Biochemist: How does an antibody cover a sheet of exposed hydrophobic side chains while accommodating the charges around it? That is the problem at this site on archaeal TATA-box-binding protein.

The target sequence: MKRINFRIENIVASANLGMELDLYTLGKKLANVEYEPEQFPGAILKLRNPRASLLLFKNGKIICTGCRTEKEVRKAINQAVAILRKAQKK

The starting antibody Fv: VH: EVQLQQSGPGLVKPSQTLSLTCAISGDSIDSEMAAWNWIRQSPSRGLEWLGRTIKLYKLVNDYAVSVKSRITINPDTSKNQFSLQLNSVTPEDTAVYYCARGPFDPELGNIDLGLDVWGQGTMVTVSS VL: QAVVTQPASVSGSPGQSITISCTGTSSDVEYFEYVSWYQQHPGKAPKLIIYEDSKRPSGISYRFSGSKSGNTASLTISGLQAEDEANYYCSSGDLKISFGGGTKVTVL

The predicted pose of the binder on its target:
């Protein structure tokens, strides 16, 4: 599995997981993932510590919003990666 | 067809705020299929992306590091417009300013699909 | 601070093919994922001619083609015509857009 790279830009950051995401299954499996494709084609992963909203796209792109510091961005992305890899482990 | 019409003053005094407006026709500022950008061009800096506003599931602004302390981009849904404000200008901010649409692929989260529609440009001179 | 490099000028005779390079040179180039190309005639706004490395928007001549290999993207103009004389800019970046310094194309 490749290392996740991301860029931090104005408290908005993107990352690429290097794998496709099954948004429907993630939304069914994970209580903190909302997937309503008629309203927004990506899924929204909500974290509480740090408080962040991560937009998840089927190609493995992640956009992190809502963090106030780079430390919070790194923590949020690392948590999201762990959650998503575990949920999609096959 | 999408068109962008710019307006705003062409002369601004140092230390004041540069303000420009970009009116959109043929598309909506609320579109989830586009991001709305400001770019400037000068002989010394060439083309320089300043920032954008984009409606993901919520409104998100993204600014170039070089101007992030001085820039604000505001959408105005009632007028189908978006604005640029650049505070504390100096002669180095003298440039032609452009607004531009960048398509956004919400299925893939791609915003690097190019700037496909540009405003006509506004020459802004910062001088006493 | 520009992370994308272009030659300052390229020239060719009518009917020839020319190629303009766009090379990434810094940590921002790790995201040299999609390159766009713009044509700008004097006094006009830039016009998008290539996006996603090699795709042409509707209305752009097949004479314009783009490619990318590693950290280098190329714009090729085949069948060079007088109206192709302009400045050409590449751009790269996902969230932050970086423009190259531009290449002046002269048709001899």
């Amino acid at each position: 599995m490749k290392r996740i790279n991301f860029r931090i830009e104005n408290i908005v950051a993107s990352a690429n997981l290097g794998m496709e995401l099954d948004l429907y299954t993630l939304g069914k499996k994970l209580a903190n993932v909302e997937y309503e494709p008629e309203q927004f084609p990506g899924a929204i992963l909500k974290l509480r510590n740090p408080r962040a909203s991560l937009l998840l796209f089927k190609n493995g792109k992640i956009i992190c919003t809502g963090c106030r510091t780079e430390k919070e961005v790194r923590k949020a992305i690392n948590q999201a990666v762990a959650i998503l890899r575990k949920a999609q482990k096959k | 067809e999408v068109q962008l019409q710019q307006s705003g003053p062409g002369l601004v005094k140092p230390s004041q705020t540069l303000s420009l407006t970009c009116a959109i026709s043929g598309d909506s500022i609320d579109s989830e299929m586009a991001a709305w950008n400001w770019i400037r061009q000068s002989p010394s800096r060439g083309l320089e992306w300043l920032g954008r506003t984009i409606k993901l599931y919520k409104l998100v602004n993204d600014y170039a590091v070089s101007v992030k302390s001085r820039i604000t981009i505001n959408p105005d849904t009632s007028k189908n417009q978006f604005s640029l404000q650049l505070n504390s200008v100096t002669p180095e901010d003298t440039a032609v300013y452009y607004c531009a649409r960048g398509p956004f692929d919400p299925e893939l989260g791609n915003i690097d699909l190019g700037l496909d529609v540009w405003g006509q440009g506004t020459m802004v001179t910062v001088s006493s | 601070q520009a992370v994308v490099t272009q030659p300052a000028s390229v020239s060719g005779s009518p009917g020839q093919s020319i190629t303009i390079s766009c090379t990434g040179t810094s940590s921002d180039v790790e995201y040299f994922e999609y390159v766009s190309w713009y044509q700008q005639h004097p006094g006009k706004a830039p016009k998008l001619i290539i996006y996603e490395d090699s795709k042409r928007p509707s209305g752009i001549s097949y004479r314009f083609s783009g490619s990318k290999s590693g950290n280098t993207a190329s714009l090729t103009i085949s069948g060079l015509q007088a109206e192709d004389e302009a400045n050409y800019y590449c751009s790269s970046g996902d969230l932050k857009i970086s423009f190259g310094g531009g290449t002046k194309v002269t048709v001899l």

Structural biologist: Every structure and outcome here is computed, and none is measured. Numbering is sequential along each chain. I call antibody residues heavy or light; all others are the target's.

Biochemist: Does the variant with heavy Y57G and L108N bind less well than the starting design?

Structural biologist: No, about as well in the prediction, so the start remains the incumbent. The tyrosine lies against F40, I44, S53 and L55 and hydrogen-bonds to S53; glycine only grazes F40. Asparagine keeps leucine's backbone hydrogen bond to N59 but loses its packing on K58 and N59. The pose shifts, and the contacts don't explain why these losses are tolerated.

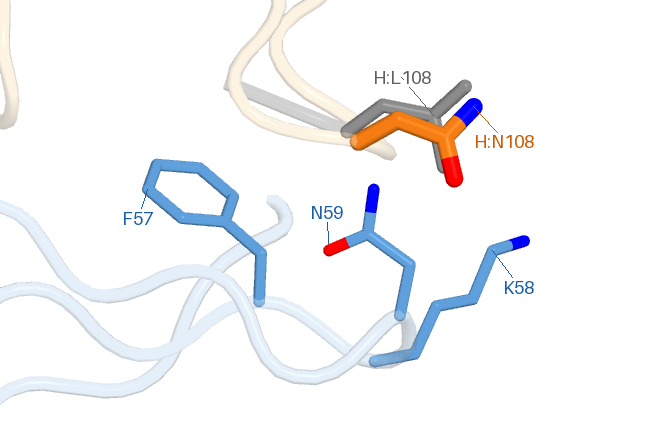
Heavy L108N beside F57, K58 and N59, with the old side chain gray, the new one orange and target residues blue. Only one of the repeated predictions is pictured each time, with dashes for its possible hydrogen bonds; only those that persist from model to model count as bonds in the text.

Biochemist: What does heavy Y57I do to complex formation?

Structural biologist: It is predicted to disfavour it. No reliable pose emerges, so I can only infer that a branched side chain fits tyrosine's place poorly.

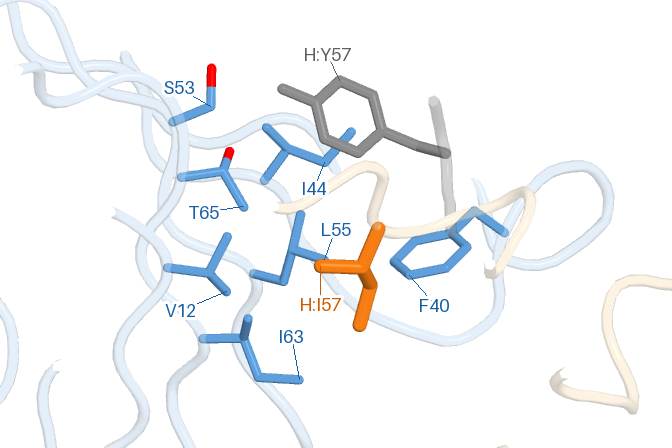
Heavy Y57I overlaid on the earlier pose, near target F40, I44, S53 and L55.

Biochemist: Is heavy L108F with light K96M beneficial, detrimental or neutral?

Structural biologist: Neutral, as modelled, so neither is kept. Phenylalanine rests on K58 and N59 as leucine does, while methionine gives up lysine's contact with E9. The antibody shifts, separating heavy P106 from P41 and breaking light D94's salt bridge with K61.

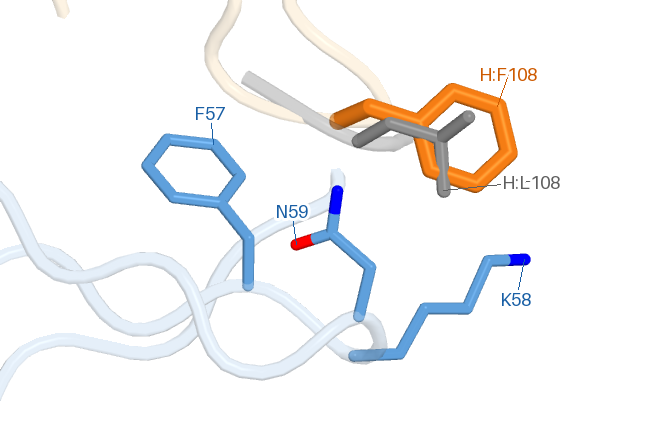
Heavy L108F beside target F57, K58 and N59.

Biochemist: Does the antibody bind better with heavy E32L and P103I?

Structural biologist: Yes, predicted binding improves, giving a new incumbent. Heavy 32 only brushes Q39 before and after, and heavy 103 has no lasting contact, so the effect may be indirect. In the shifted pose, heavy K68 meets E9 and heavy N110 hydrogen-bonds to K61, although heavy L108 loses its bond to N59.

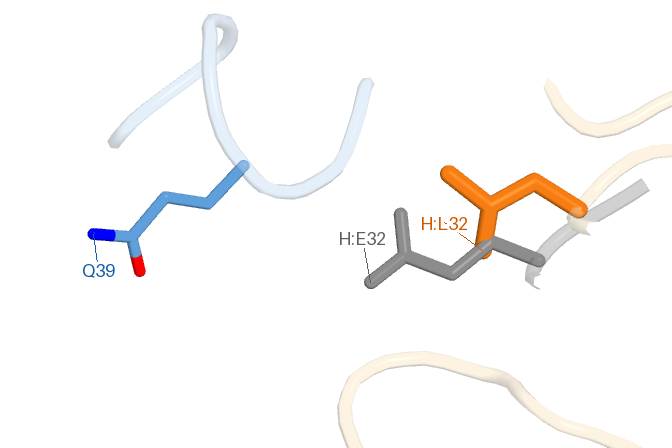
Heavy E32L beside target Q39.

Biochemist: Does heavy N61R weaken binding relative to that incumbent?

Structural biologist: Yes, it is predicted to, and it is dropped. Both side chains merely skim N10 and V12, and heavy L108 even regains its bond to N59, so the contacts offer no explanation.

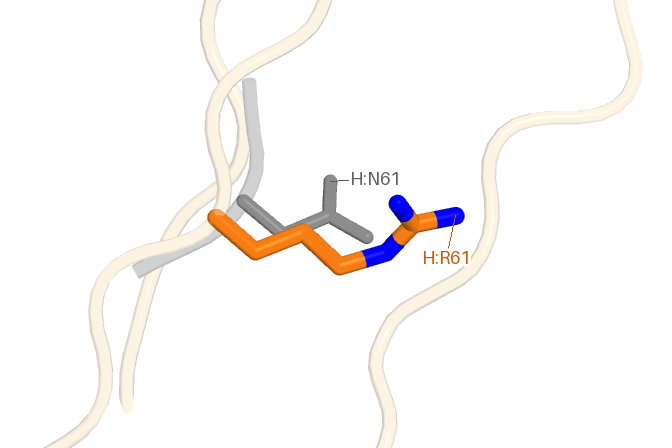
The site of heavy N61R.

Biochemist: How do heavy Y57P, V60I, P106S and L108N together affect complex formation?

Structural biologist: The prediction favours it, and all four enter the incumbent. Proline covers F40 and I44 where tyrosine covers I44 and L55. Isoleucine settles against T65, which valine hardly reaches, and serine keeps the P41 contact. Asparagine adds hydrogen bonds to N59, a suitable partner for an amide. Heavy M33 also gains F40 and F57, while heavy K68 leaves E9. No single mutation can take the credit.

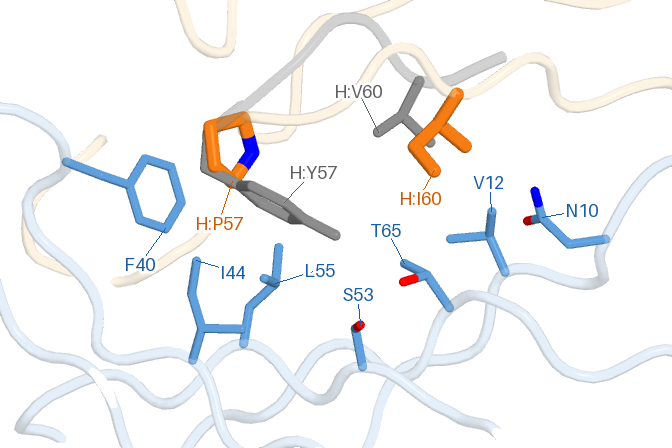
Heavy Y57P and V60I near target F40, I44, L55 and T65.

Biochemist: Which label fits heavy S106D with light D94E?

Structural biologist: Strongly detrimental, by prediction. Their respective contacts, packing on P41 and a salt bridge with K61, survive, but the pose moves and heavy M33 leaves F40 and F57. This step cannot apportion the blame.

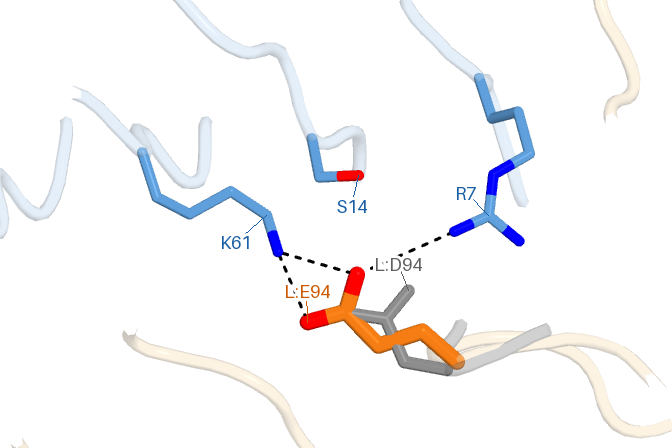
Light D94E near target R7, S14 and K61.

Biochemist: Is binding better with heavy I60M and G109V?

Structural biologist: No, it is computed to be far worse, with no dependable pose. In the incumbent, the isoleucine contacts T65 and the glycine makes a backbone hydrogen bond to K61. Either replacement might crowd its site.

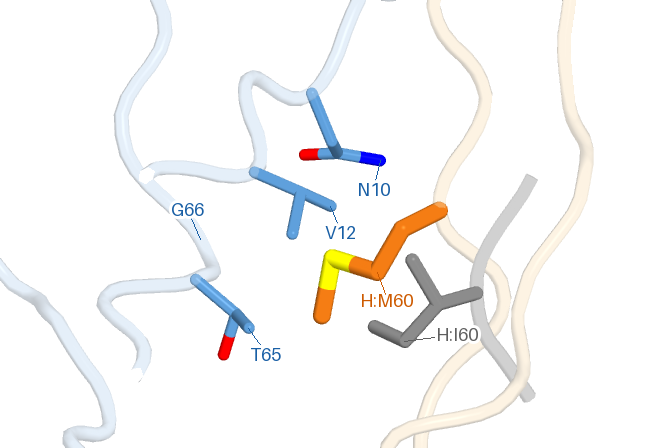
Heavy I60M near target N10, V12 and T65.

Biochemist: Does the variant with heavy L56W and K58D bind less well?

Structural biologist: Yes, in the model. Tryptophan trades leucine's hydrophobic contact with L55 for packing on Q39 and a hydrogen bond to its backbone. Aspartate removes a positive charge near K46 but scarcely touches the target. Heavy I60 gains L55 and heavy E107 gains P41, while heavy M33 loses F40 and F57. Any charge relief seems insufficient to offset the rearrangement.

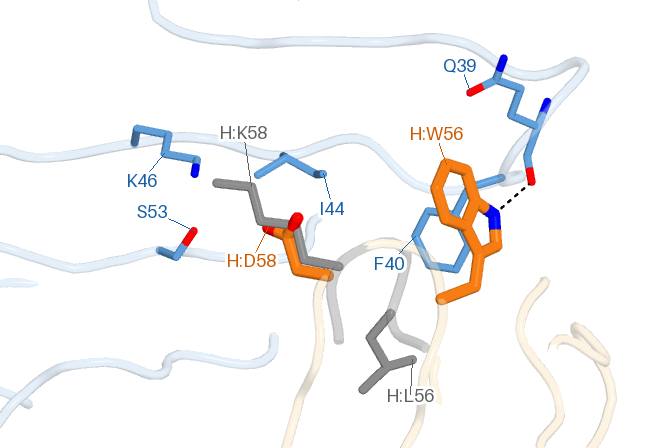
Heavy L56W and K58D near target Q39, F40 and K46, with the old binder overlaid on the new pose.

Biochemist: What is expected of heavy K55Y?

Structural biologist: Complex formation is predicted to be favoured, and the mutation is kept. Lysine has no stable contact, and tyrosine only grazes F40. Heavy E107 now meets P41 and heavy I111 meets I63, while heavy M33 leaves F40 and F57 and heavy N108 retains only its backbone bond to N59. Tyrosine may help by repositioning its neighbours.

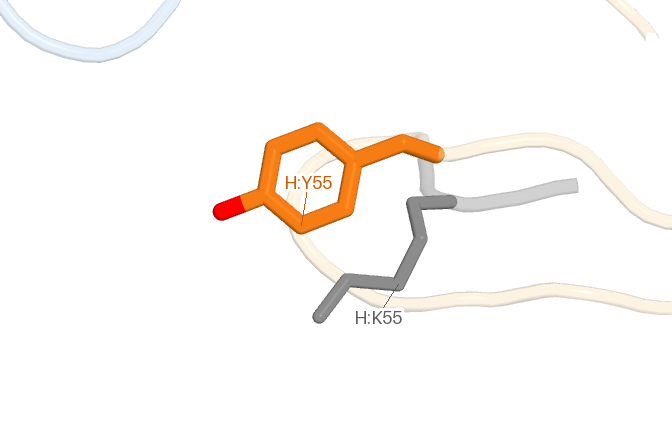
The site of heavy K55Y.

Biochemist: How would you label heavy S106D alone?

Structural biologist: Strongly detrimental in the prediction. Aspartate keeps serine's P41 contact and adds F40, but the antibody shifts. Despite gains elsewhere, heavy L56 loses L55, heavy P57 loses F40 and heavy D62 loses V12. A carboxylate is probably costly to bury against these nonpolar rings.

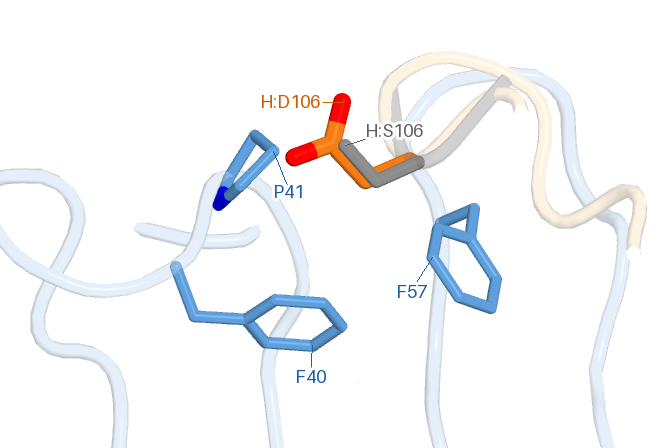
Heavy S106D beside target F40, P41 and F57.

Biochemist: Do heavy N108E, G109E, N110D and I111L improve binding?

Structural biologist: No, predicted binding is far worse, and the pose is uncertain. The incumbent's loop hydrogen-bonds to N59 and K61 and rests on I63. Clustered acids might disrupt that arrangement, even with target lysines nearby.

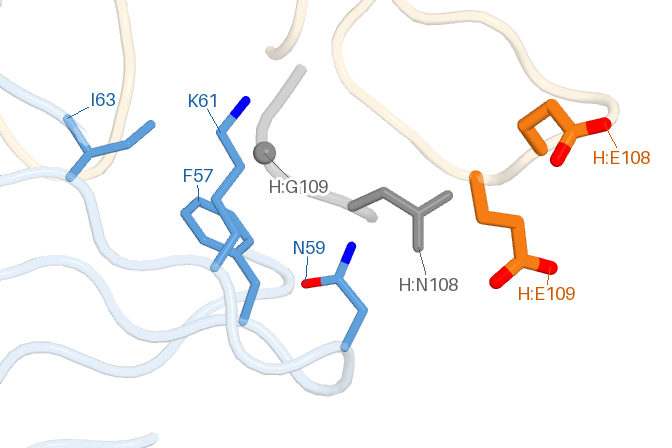
Heavy G109E and N108E overlaid on the earlier pose, near target F57, N59, K61 and I63.

Biochemist: Does the heavy G109R variant bind less well than the incumbent?

Structural biologist: Yes, far less well as modelled, with no trustworthy pose. Glycine's backbone bond to K61 may require an approach too close for arginine, whose charge could also repel that lysine.

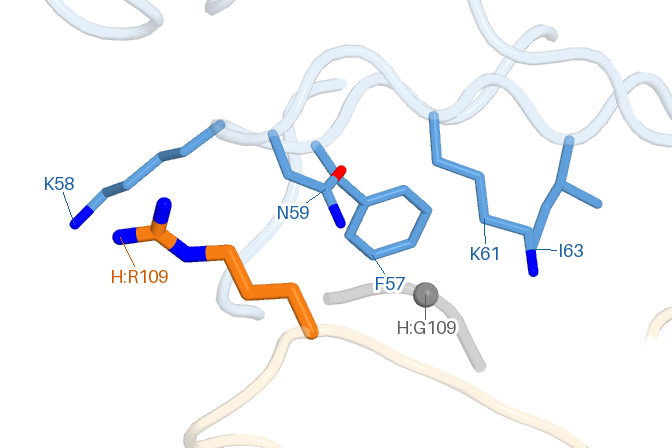
Heavy G109R overlaid on the earlier pose, near target F57, K58 and K61.

Biochemist: What does heavy I111K do to complex formation?

Structural biologist: It is predicted to disfavour it strongly, leaving no clear pose. Isoleucine lies against I63, and lysine would presumably bring a charge into that hydrophobic contact.

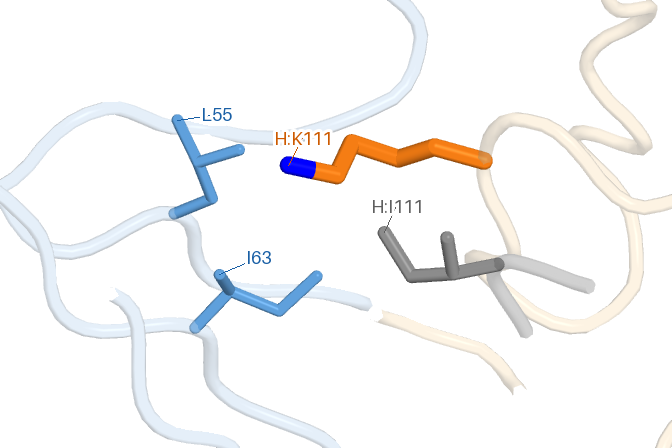
Heavy I111K near target L55 and I63.

Biochemist: Are heavy L32N, I60V, S106P and N108L together beneficial, detrimental or neutral?

Structural biologist: Detrimental, as computed. Heavy L32 by now rests on F40, whereas asparagine just brushes Q39. Valine sits closer against T65, proline retains P41, and heavy 108 swaps its backbone bond to N59 for packing on K58 and N59. Losing either the F40 contact or that bond could be responsible.

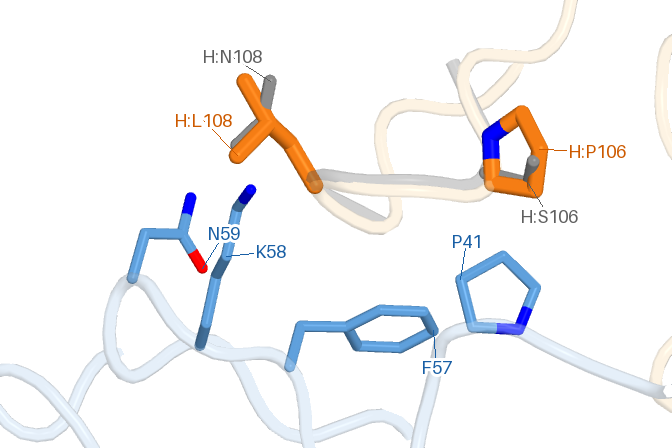
Heavy N108L and S106P near target P41, K58 and N59.

Biochemist: Is binding better with heavy P57M, S106P and N108L plus light D94Y?

Structural biologist: No, it is expected to be far worse. The mutations put contacts with F40, I44, P41 and N59 at risk, and tyrosine cannot reproduce the salt bridge with K61. Without a reliable pose, the cause stays open.

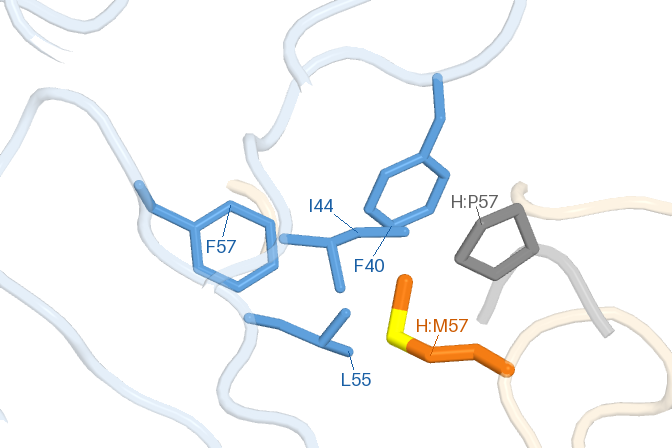
Heavy P57M overlaid on the earlier pose, near target F40, I44 and L55.

Biochemist: Does heavy G109T weaken binding?

Structural biologist: Yes, greatly in the prediction, and the pose is unresolved. Even a modest, uncharged side chain fails where glycine bonds to K61. Alongside the valine, glutamate and arginine variants, that suggests a need for glycine's size or backbone flexibility.

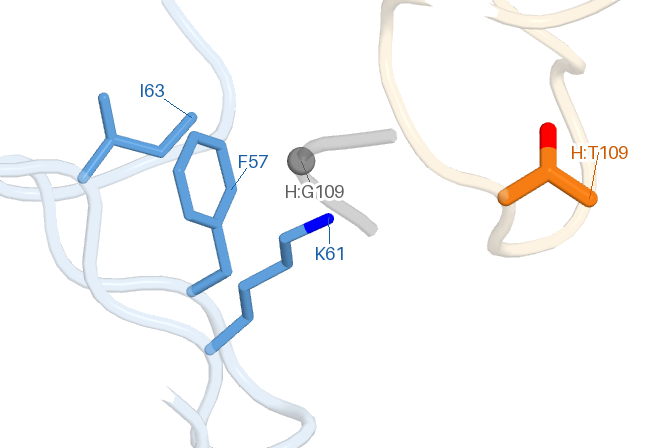
Heavy G109T overlaid on the earlier pose, near target F57, K61 and I63.

Biochemist: How does heavy M33S affect complex formation?

Structural biologist: It is predicted to favour it, and serine is kept. Neither residue holds a steady target contact here, so the interface doesn't explain the gain.

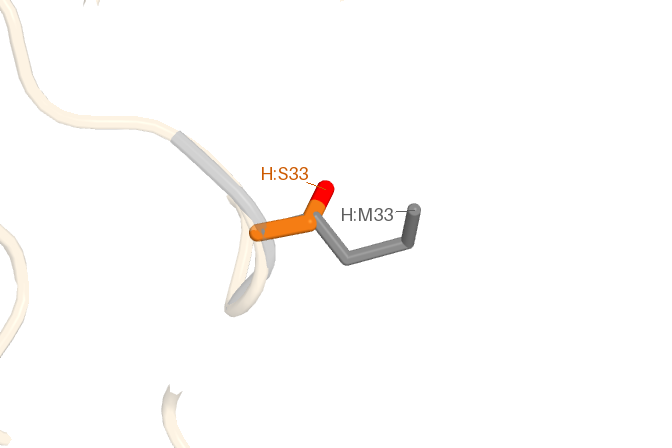
The site of heavy M33S.

Biochemist: Which design is best overall?

Structural biologist: This incumbent, carrying heavy E32L, M33S, K55Y, Y57P, V60I, P103I, P106S and L108N. It is predicted to bind far better than the start, with a confidently modelled interface.

Its sequence: VH: EVQLQQSGPGLVKPSQTLSLTCAISGDSIDSLSAAWNWIRQSPSRGLEWLGRTIYLPKLINDYAVSVKSRITINPDTSKNQFSLQLNSVTPEDTAVYYCARGIFDSENGNIDLGLDVWGQGTMVTVSS VL: QAVVTQPASVSGSPGQSITISCTGTSSDVEYFEYVSWYQQHPGKAPKLIIYEDSKRPSGISYRFSGSKSGNTASLTISGLQAEDEANYYCSSGDLKISFGGGTKVTVL

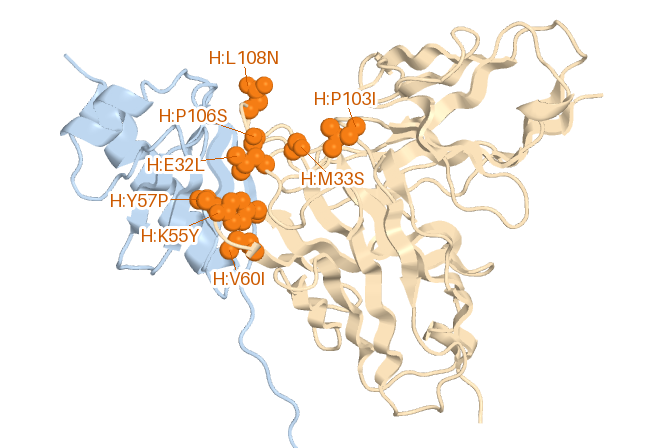
The final complex, with the target pale blue, the binder pale orange and side chains that differ from the start as orange spheres.

Biochemist: So what does this target want from a binder?

Structural biologist: The predictions favour nonpolar side chains over its hydrophobic face: heavy L32, L56 and P57 across F40, I44 and L55, heavy I111 on I63, and light L95 on V12 and A13. Around them, they favour acids at heavy E107 and light D94 for K58 and K61, and hydrogen bonds from heavy N108 to N59 and from heavy G109 and N110 to K61. In the framework, heavy D62 rests on V12 and heavy Y63 hydrogen-bonds to R7.

They also prefer tyrosine at heavy 55 and serine at heavy 33, despite little direct contact. Above all, they argue against aspartate at heavy 106, lysine at heavy 111 and replacing the glycine at heavy 109.